Side-chain swaps in a minibinder against a phage tail tube protein

An isoleucine on a β-strand, its branched hydrocarbon side chain near a helix bearing acidic residues, marks this site on the phage tail tube protein from Xanthobacter autotrophicus.

Target sequence: MAKPTTFRGTSLLIKLGDGATPTEAFDFPCGLTTNGLNRSGETNDVTVPDCDDPDAPAWTEREVSTMSWEASGSGILAAESVEVWDDWFSSGIAKNVQVDVGSVGTGRRYTGRALLTSYNITGERGQKVTVEVTISGDGELVAADLT

Starting binder, 65 residues: SNHPNQVKYDVRTFSRRLFYLLIGLLVDFSATLDMKTGIITVKNPKDKEEFVRELERLIEEYGNQ

Predicted structure:
């Protein structure tokens, strides 16, 4: 099995935990060439009357009510990764996921649990099989320095 | 209402061998499988009936294997 060629500069790598105890290993799924991480917040809207002028128009105040995150990947469906994607999707069980942004020493590692919520496989005659995955966060995403 | 190039299967019930054979059909017919919905989109609508015929043959021969 050949090692994948990695890109340099600012990079974003999705790593999946194998669930082992006591020490869990994290590996980059072979074949993903385009990756993303999205974090978002949802707000609650509150209308607060003007205490000094109750006839004045009320203004909307907002606070973040929930936070969510999602990772995505696309590329070539490597033969050695088929079982990982298929078993994860079929299980419906969260995995520990690491998303590394940047390089050791200067980058960040985001860690969280996530479900594989979309798993699309595309064939084309004379071409390699491609894959698109969406990994939806289940709970907190914790940031730390990449070491 | 008009899905001339789509078919739906409960792909999660396929045996692993049948699933790998399905991947082969996706290549042969330039098709996309959405694992969430079980919908297979065949690129050329005129190939849909042949795709279904071949997949049904595989299901009959390799189902539950």
């Amino acid at each position: 099995m050949a090692k994948p060629t990695t890109f340099r500069g600012t990079s974003l790598l999705i790593k999946l935990g194998d669930g082992a105890t006591p020490t869990e290993a994290f590996d980059f799924p072979c074949g993903l060439t385009t990756n993303g991480l999205n974090r978002s917040g949802e707000t609650n809207d509150v209308t607060v009357p003007d205490c000094d002028d109750p006839d004045a128009p009320a203004w909307t105040e907002r606070e973040v009510s929930t936070m969510s995150w999602e990772a995505s990947g696309s590329g070539i469906l490597a033969a050695e990764s088929v079982e990982v994607w298929d078993d994860w999707f079929s299980s419906g069980i969260a995995k520990n996921v690491q998303v590394d942004v940047g390089s050791v020493g200067t980058g960040r590692r985001y860690t969280g649990r996530a479900l594989l919520t979309s798993y699309n496989i595309t064939g084309e005659r004379g071409q390699k099989v491609t894959v698109e995955v969406t990994i939806s966060g289940d709970g907190e995403l914790v940031a730390a320095d990449l070491t | 209402s008009n899905h001339p190039n789509q078919v739906k299967y409960d792909v999660r019930t396929f045996s692993r061998r049948l699933f790998y054979l399905l991947i082969g059909l996706l290549v042969d017919f330039s098709a996309t499988l959405d694992m969430k919905t079980g919908i297979i989109t065949v690129k050329n609508p005129k190939d849909k009936e042949e795709f279904v015929r071949e997949l049904e043959r595989l299901i009959e021969e390799y189902g539950n294997q």

All structures and binding effects here come from computation, with no experiment behind them. Each variant is compared with the parent sequence, the best design so far. Swaps are always in the binder, and residues numbered above 65 belong to the target. The starting binder has no reliably modelled position on the target.

1. Introduce R12→W/F19→Y and the prediction is a decline in binding. The swaps replace a charged loop residue with a bulky aromatic and add a hydroxyl in helix 1. Neither parent nor variant docks reliably, so no contact explains the decline.

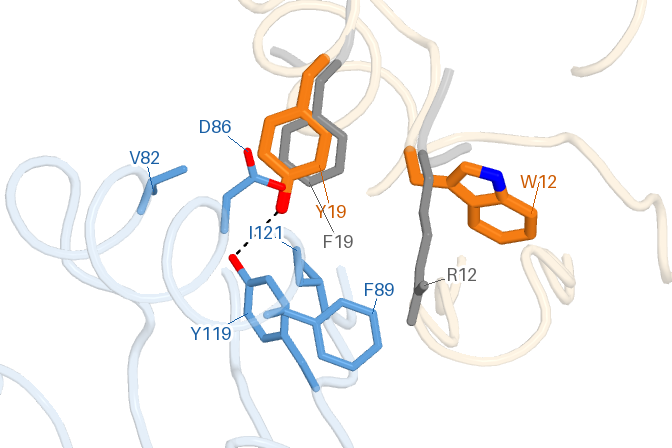
R12→W/F19→Y near target V82, D86, F89, Y119 and I121, with old side chains gray, new ones orange and target residues blue. These views use one predicted model apiece and draw its polar contacts as dashes; a bond that most other predictions lack is treated as absent in the text.

2. Once R12→W/F19→Y/D34→Y is in the sequence, predicted affinity is lower. Adding a tyrosine in place of the strand 2 aspartate does not rescue the previous pair. The placement stays uncertain, and the cause with it.

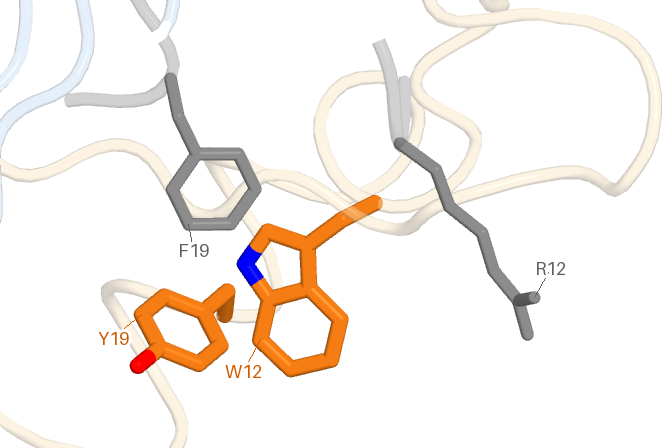
R12→W and F19→Y, with the old binder laid onto the new pose and no target residue close enough to draw.

3. Once R12→I/R16→D/A31→I/K36→R is introduced, the modelled interaction weakens. The set reverses a charge in helix 1, puts isoleucines in a loop and strand 2, and keeps loop position 36 positive. There are no dependable contacts to compare.

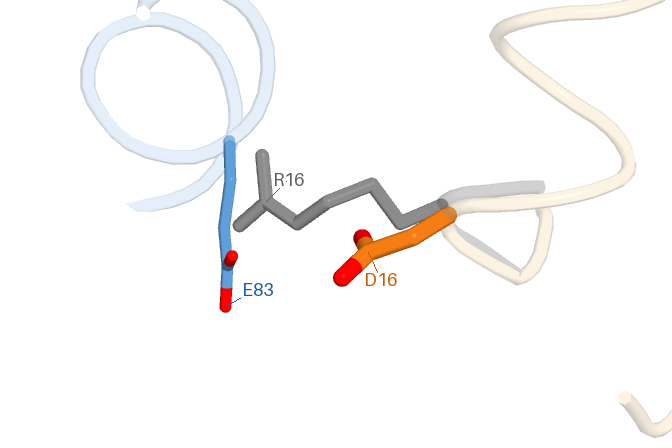
R16→D near target E83, with the old binder laid onto the new pose.

4. With K43→L, the binder is predicted to bind about as before. This loop position loses its charge, but with neither version reliably docked, that says little about its role in a formed interface.

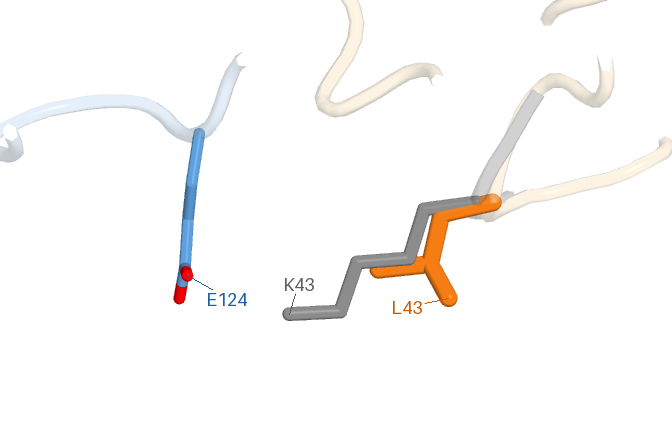
K43→L near target E124.

5. The V27→G change seems to do almost nothing to computed binding. Removing this helix 1 side chain leaves the placement unresolved, and the starting sequence remains the parent.

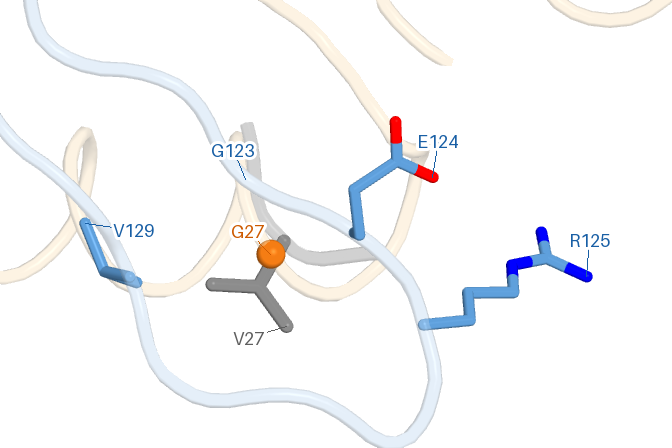
V27→G near target G123, E124, R125 and V129.

6. Introduce R16→L/F19→M and what you get is an improvement in predicted binding. The binder now settles into a defined position. In helix 1, L16 rests against target E83, while M19 only grazes D86 and I121. Leucine can cover the hydrocarbon part of a glutamate, and flexible methionine may fit where a rigid ring does not, though neither swap is tested alone. Both carry forward.

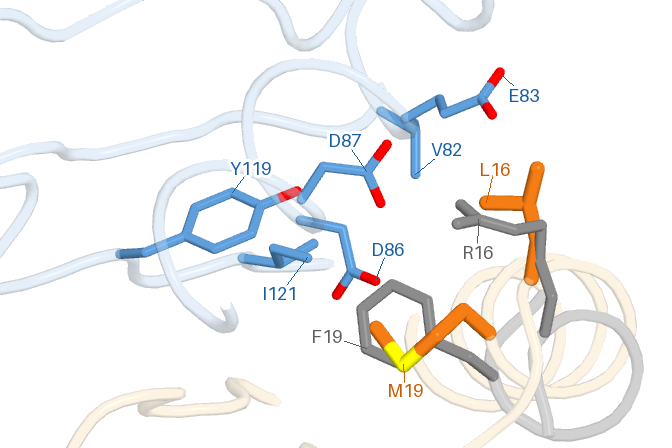
R16→L/F19→M near target V82, E83, D86, Y119 and I121.

7. Once R12→F/L26→I is in the sequence, predicted affinity is far lower. In the parent, loop residue R12 leans on target F89 and helix 1 residue L26 on I121; the variant has no dependable placement. Both swaps change the shape of a contacting side chain, so either could be responsible.

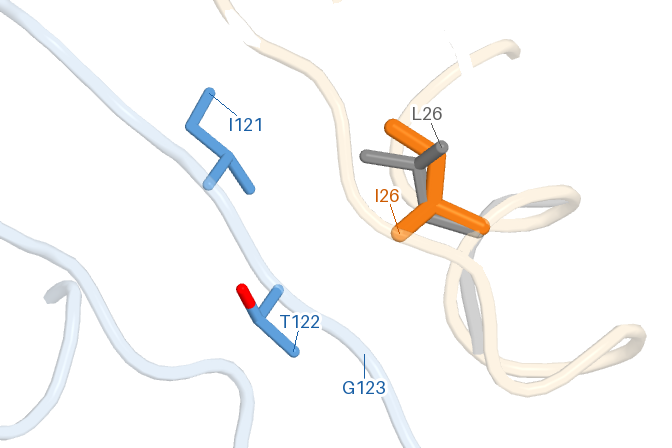
L26→I near target I121, T122 and G123.

8. Once L16→D/Y20→S/L33→W/K36→L is introduced, the modelled interaction weakens sharply, and docking becomes uncertain. The parent's Y20, in helix 1, hydrogen-bonds to the target's A79 backbone and touches V82, a reach serine lacks. Strand 2 residue L33 pairs backbones with I121 and packs against it, where tryptophan may be too large. Aspartate at 16 would face acidic E83. K36 only brushes F89 and T117, making it a less obvious suspect.

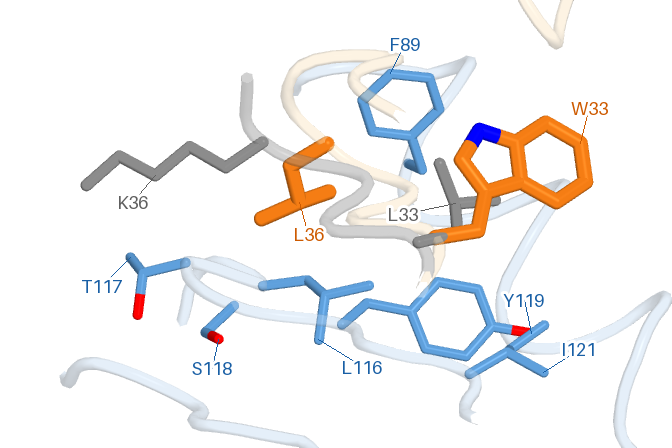
L33→W and K36→L near target F89, T117, Y119 and I121.

9. With Y20→R/I23→Y/S30→G, the binder is expected to bind much more loosely. The parent's I23, in helix 1, nestles among target V82, I121 and V129, a nonpolar patch that tyrosine may crowd. The swaps also remove the Y20 ring and the side chain of loop residue S30, which touches E124 and hydrogen-bonds to the R125 backbone. No clear binding mode survives.

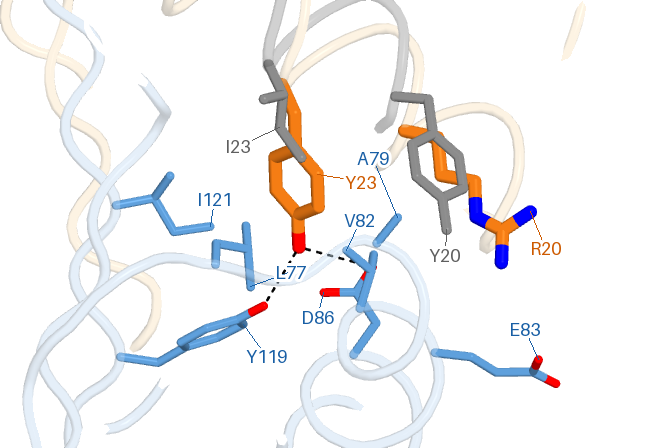
Y20→R and I23→Y near target L77, A79, V82, E83 and I121.

10. The L16→F/I23→N change seems to hurt predicted binding badly, leaving the binder's position unresolved. Asparagine would bring a polar amide into the hydrocarbon patch around target I121, which is plausibly costly. The larger ring at 16, beside E83, may also contribute.

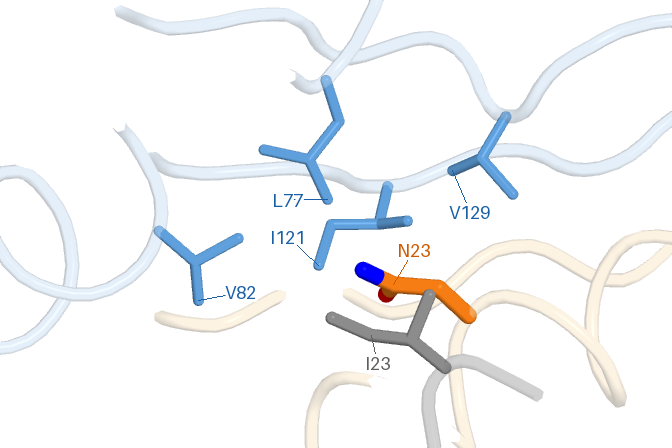
I23→N near target L77, V82, I121 and V129.

11. Introduce I23→F/K43→A and the prediction is a steep decline in binding, with no reliable docking. Phenylalanine keeps position 23 nonpolar but is bigger and flatter than isoleucine. Alanine removes the salt bridge that K43 makes with target E124 in this parent. Poor fit, lost charge pairing or both could account for it.

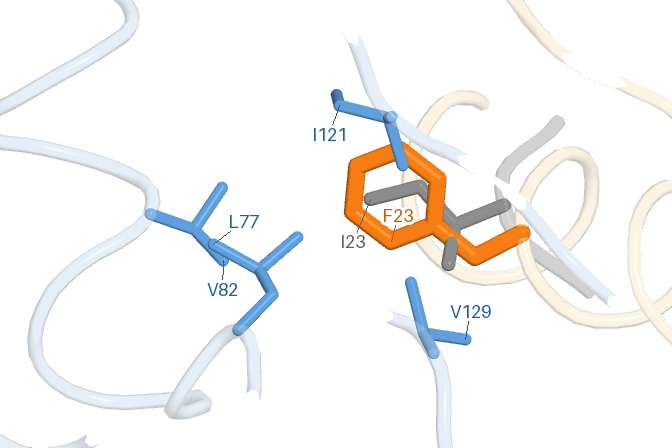
I23→F near target L77, V82, I121 and V129.

12. Once L33→V is in the sequence, predicted affinity is higher. Valine keeps both the backbone hydrogen bond and the packing with target I121, so the contacts at this position do not explain the gain. β-branched residues favor strands, and valine may steady strand 2 for pairing with the target. V33 joins the parent sequence.

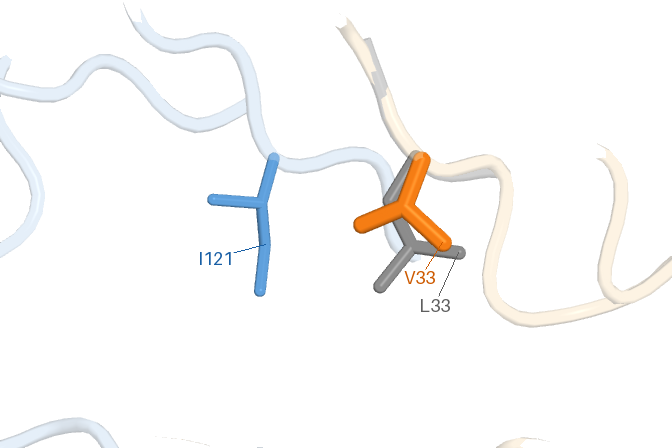
L33→V beside target I121.

13. Once L16→R/Y20→L/D28→E/V33→L is introduced, the modelled interaction weakens greatly and loses its defined geometry. The set undoes two accepted swaps, including L16, which now touches target V82 and E83. Leucine at 20 cannot make tyrosine's hydrogen bond to A79. The swap at 28, in helix 1, looks milder, since D28 engages R125 through its backbone.

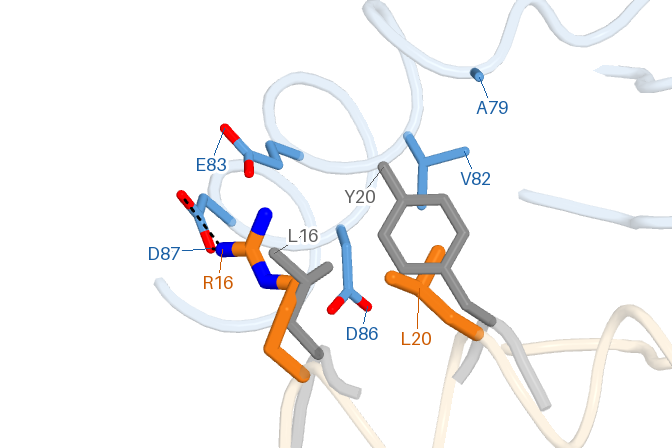
L16→R and Y20→L near target A79, V82, E83 and D86.

14. With L16→H/A31→L, the binder is predicted to bind far more loosely and cannot be placed with confidence. Histidine puts a polar ring where leucine meets target V82 and E83. A31, in strand 2, pairs backbones with G123, and a larger side chain might obstruct that close approach.

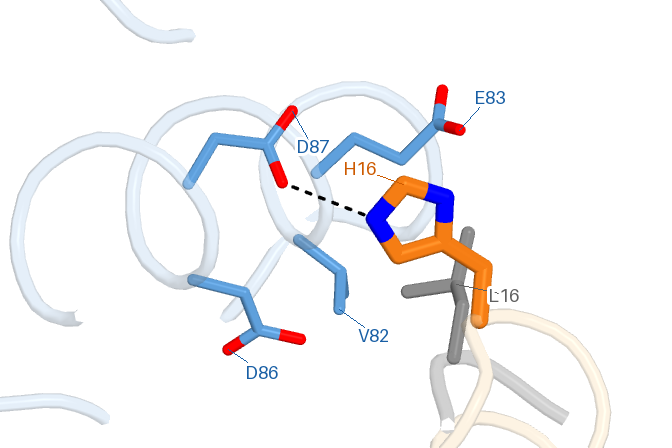
L16→H near target V82, E83, D86 and D87.

15. The L16→V/A31→V/T32→S/V33→A change seems to hurt computed binding severely. In the parent, A31 and V33 pair with the backbone of target G123 and I121, while T32 touches and hydrogen-bonds to T122. The variant lacks a trustworthy placement. Trimming 16 and 33 probably sacrifices packing, but the swaps cannot be separated.

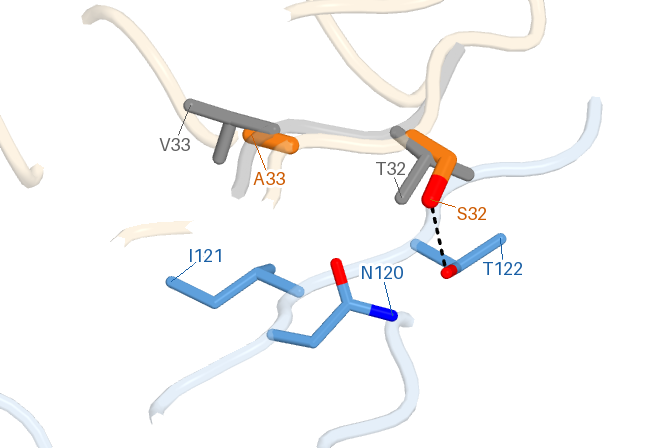
T32→S and V33→A near target N120, I121 and T122.

16. Introduce D10→N/V11→T/E49→R and predicted binding improves. Loop positions 10 and 11 and helix 2 position 49 make no lasting target contact before or after, and Y20 even loses its packing against target A79. The contacts offer no explanation; a less negative binder might suit this acidic site. All three swaps are kept.

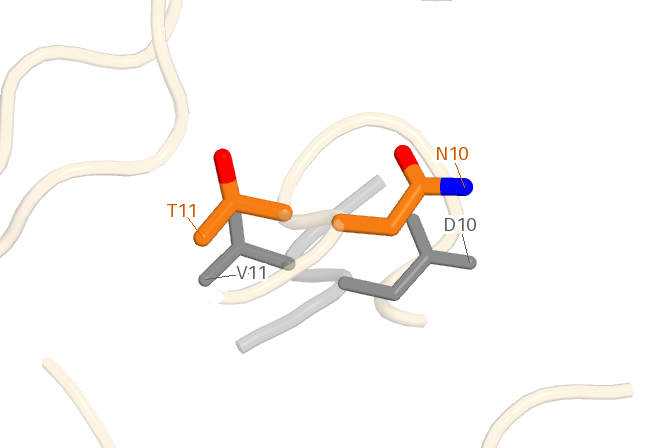
D10→N and V11→T, with no target residue close enough to draw.

17. Once S15→P/V27→A/D28→E/T32→S is in the sequence, predicted affinity is higher. A27 and E28 keep their predecessors' backbone hydrogen bonds to target R125. S32 still touches T122 but loses the hydrogen bond, and loop position 15 stays clear of the target. Elsewhere, I23 gains contact with L77, perhaps because helix 1 seats slightly differently. No single swap can be credited, and the set carries forward.

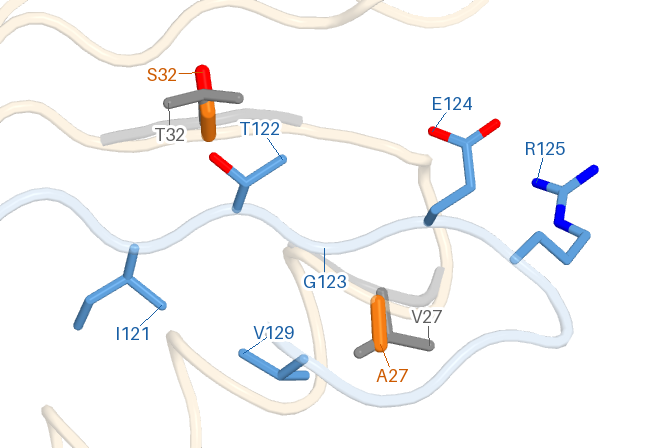
V27→A and T32→S near target I121, T122, G123, E124, R125 and V129.

18. Once R12→S/I23→F/A31→N is introduced, the modelled interaction weakens drastically and docking is again unreliable. The parent's R12 hydrogen-bonds to the target's F89 backbone and lies against F89 and S90, which serine is probably too short to do. The other swaps add bulk at the I23 patch and at the pairing with G123.

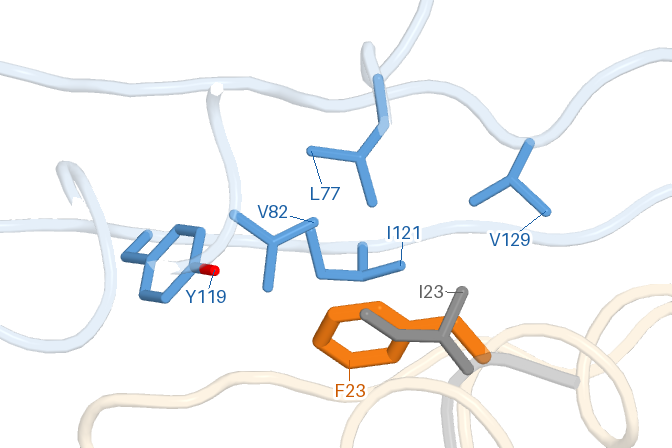
I23→F near target L77, V82, Y119, I121 and V129.

19. With R12→E/L16→A/A31→Q/K43→S, the binder is expected to bind much more loosely, in no well-defined position. Glutamate cannot donate arginine's hydrogen bond to target F89, alanine shortens the side chain resting on E83 and D86, and serine gives up the E124 salt bridge. Glutamine may also crowd the pairing with G123.

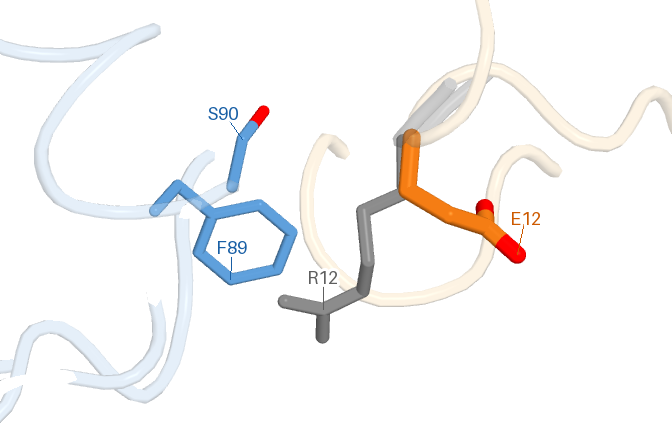
R12→E near target F89 and S90, with the variant laid onto the earlier design's pose.

The best design is variant 17, which is predicted to bind far better than the start and has a confidently modelled interface.

Final sequence: SNHPNQVKYNTRTFPLRLMYLLIGLLAEFSASVDMKTGIITVKNPKDKREFVRELERLIEEYGNQ

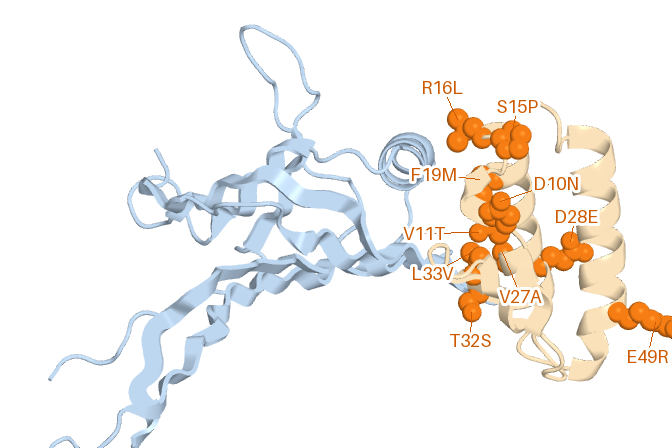
The final complex, with the target pale blue, the binder pale orange and side chains that differ from the start as orange spheres.

On this target, the predictions favor backbone pairing backed by compact nonpolar side chains. Binder A31, V33 and M35 pair with target G123, I121 and Y119, with M35 also packing against F89 and Y119. Valine is preferred to leucine at 33, the only gain traced to a single swap. From helix 1, I23 fills the patch of target L77, V82, I121 and V129, L26 adds packing on I121, and L16 covers E83 and D86.

Around that core, the models favor polar groups with reach: binder R12 to the target's F89 backbone, Y20 to the A79 backbone and K43 to E124. A27, E28 and S30 hold target R125, the first two through their own backbones, which may explain their tolerance of swaps.

The predictions argue against aromatic or polar residues at 23, anything larger than alanine at 31, and replacing R12, L16 or Y20. These cautions come from combined swaps, so each is an inference about its position.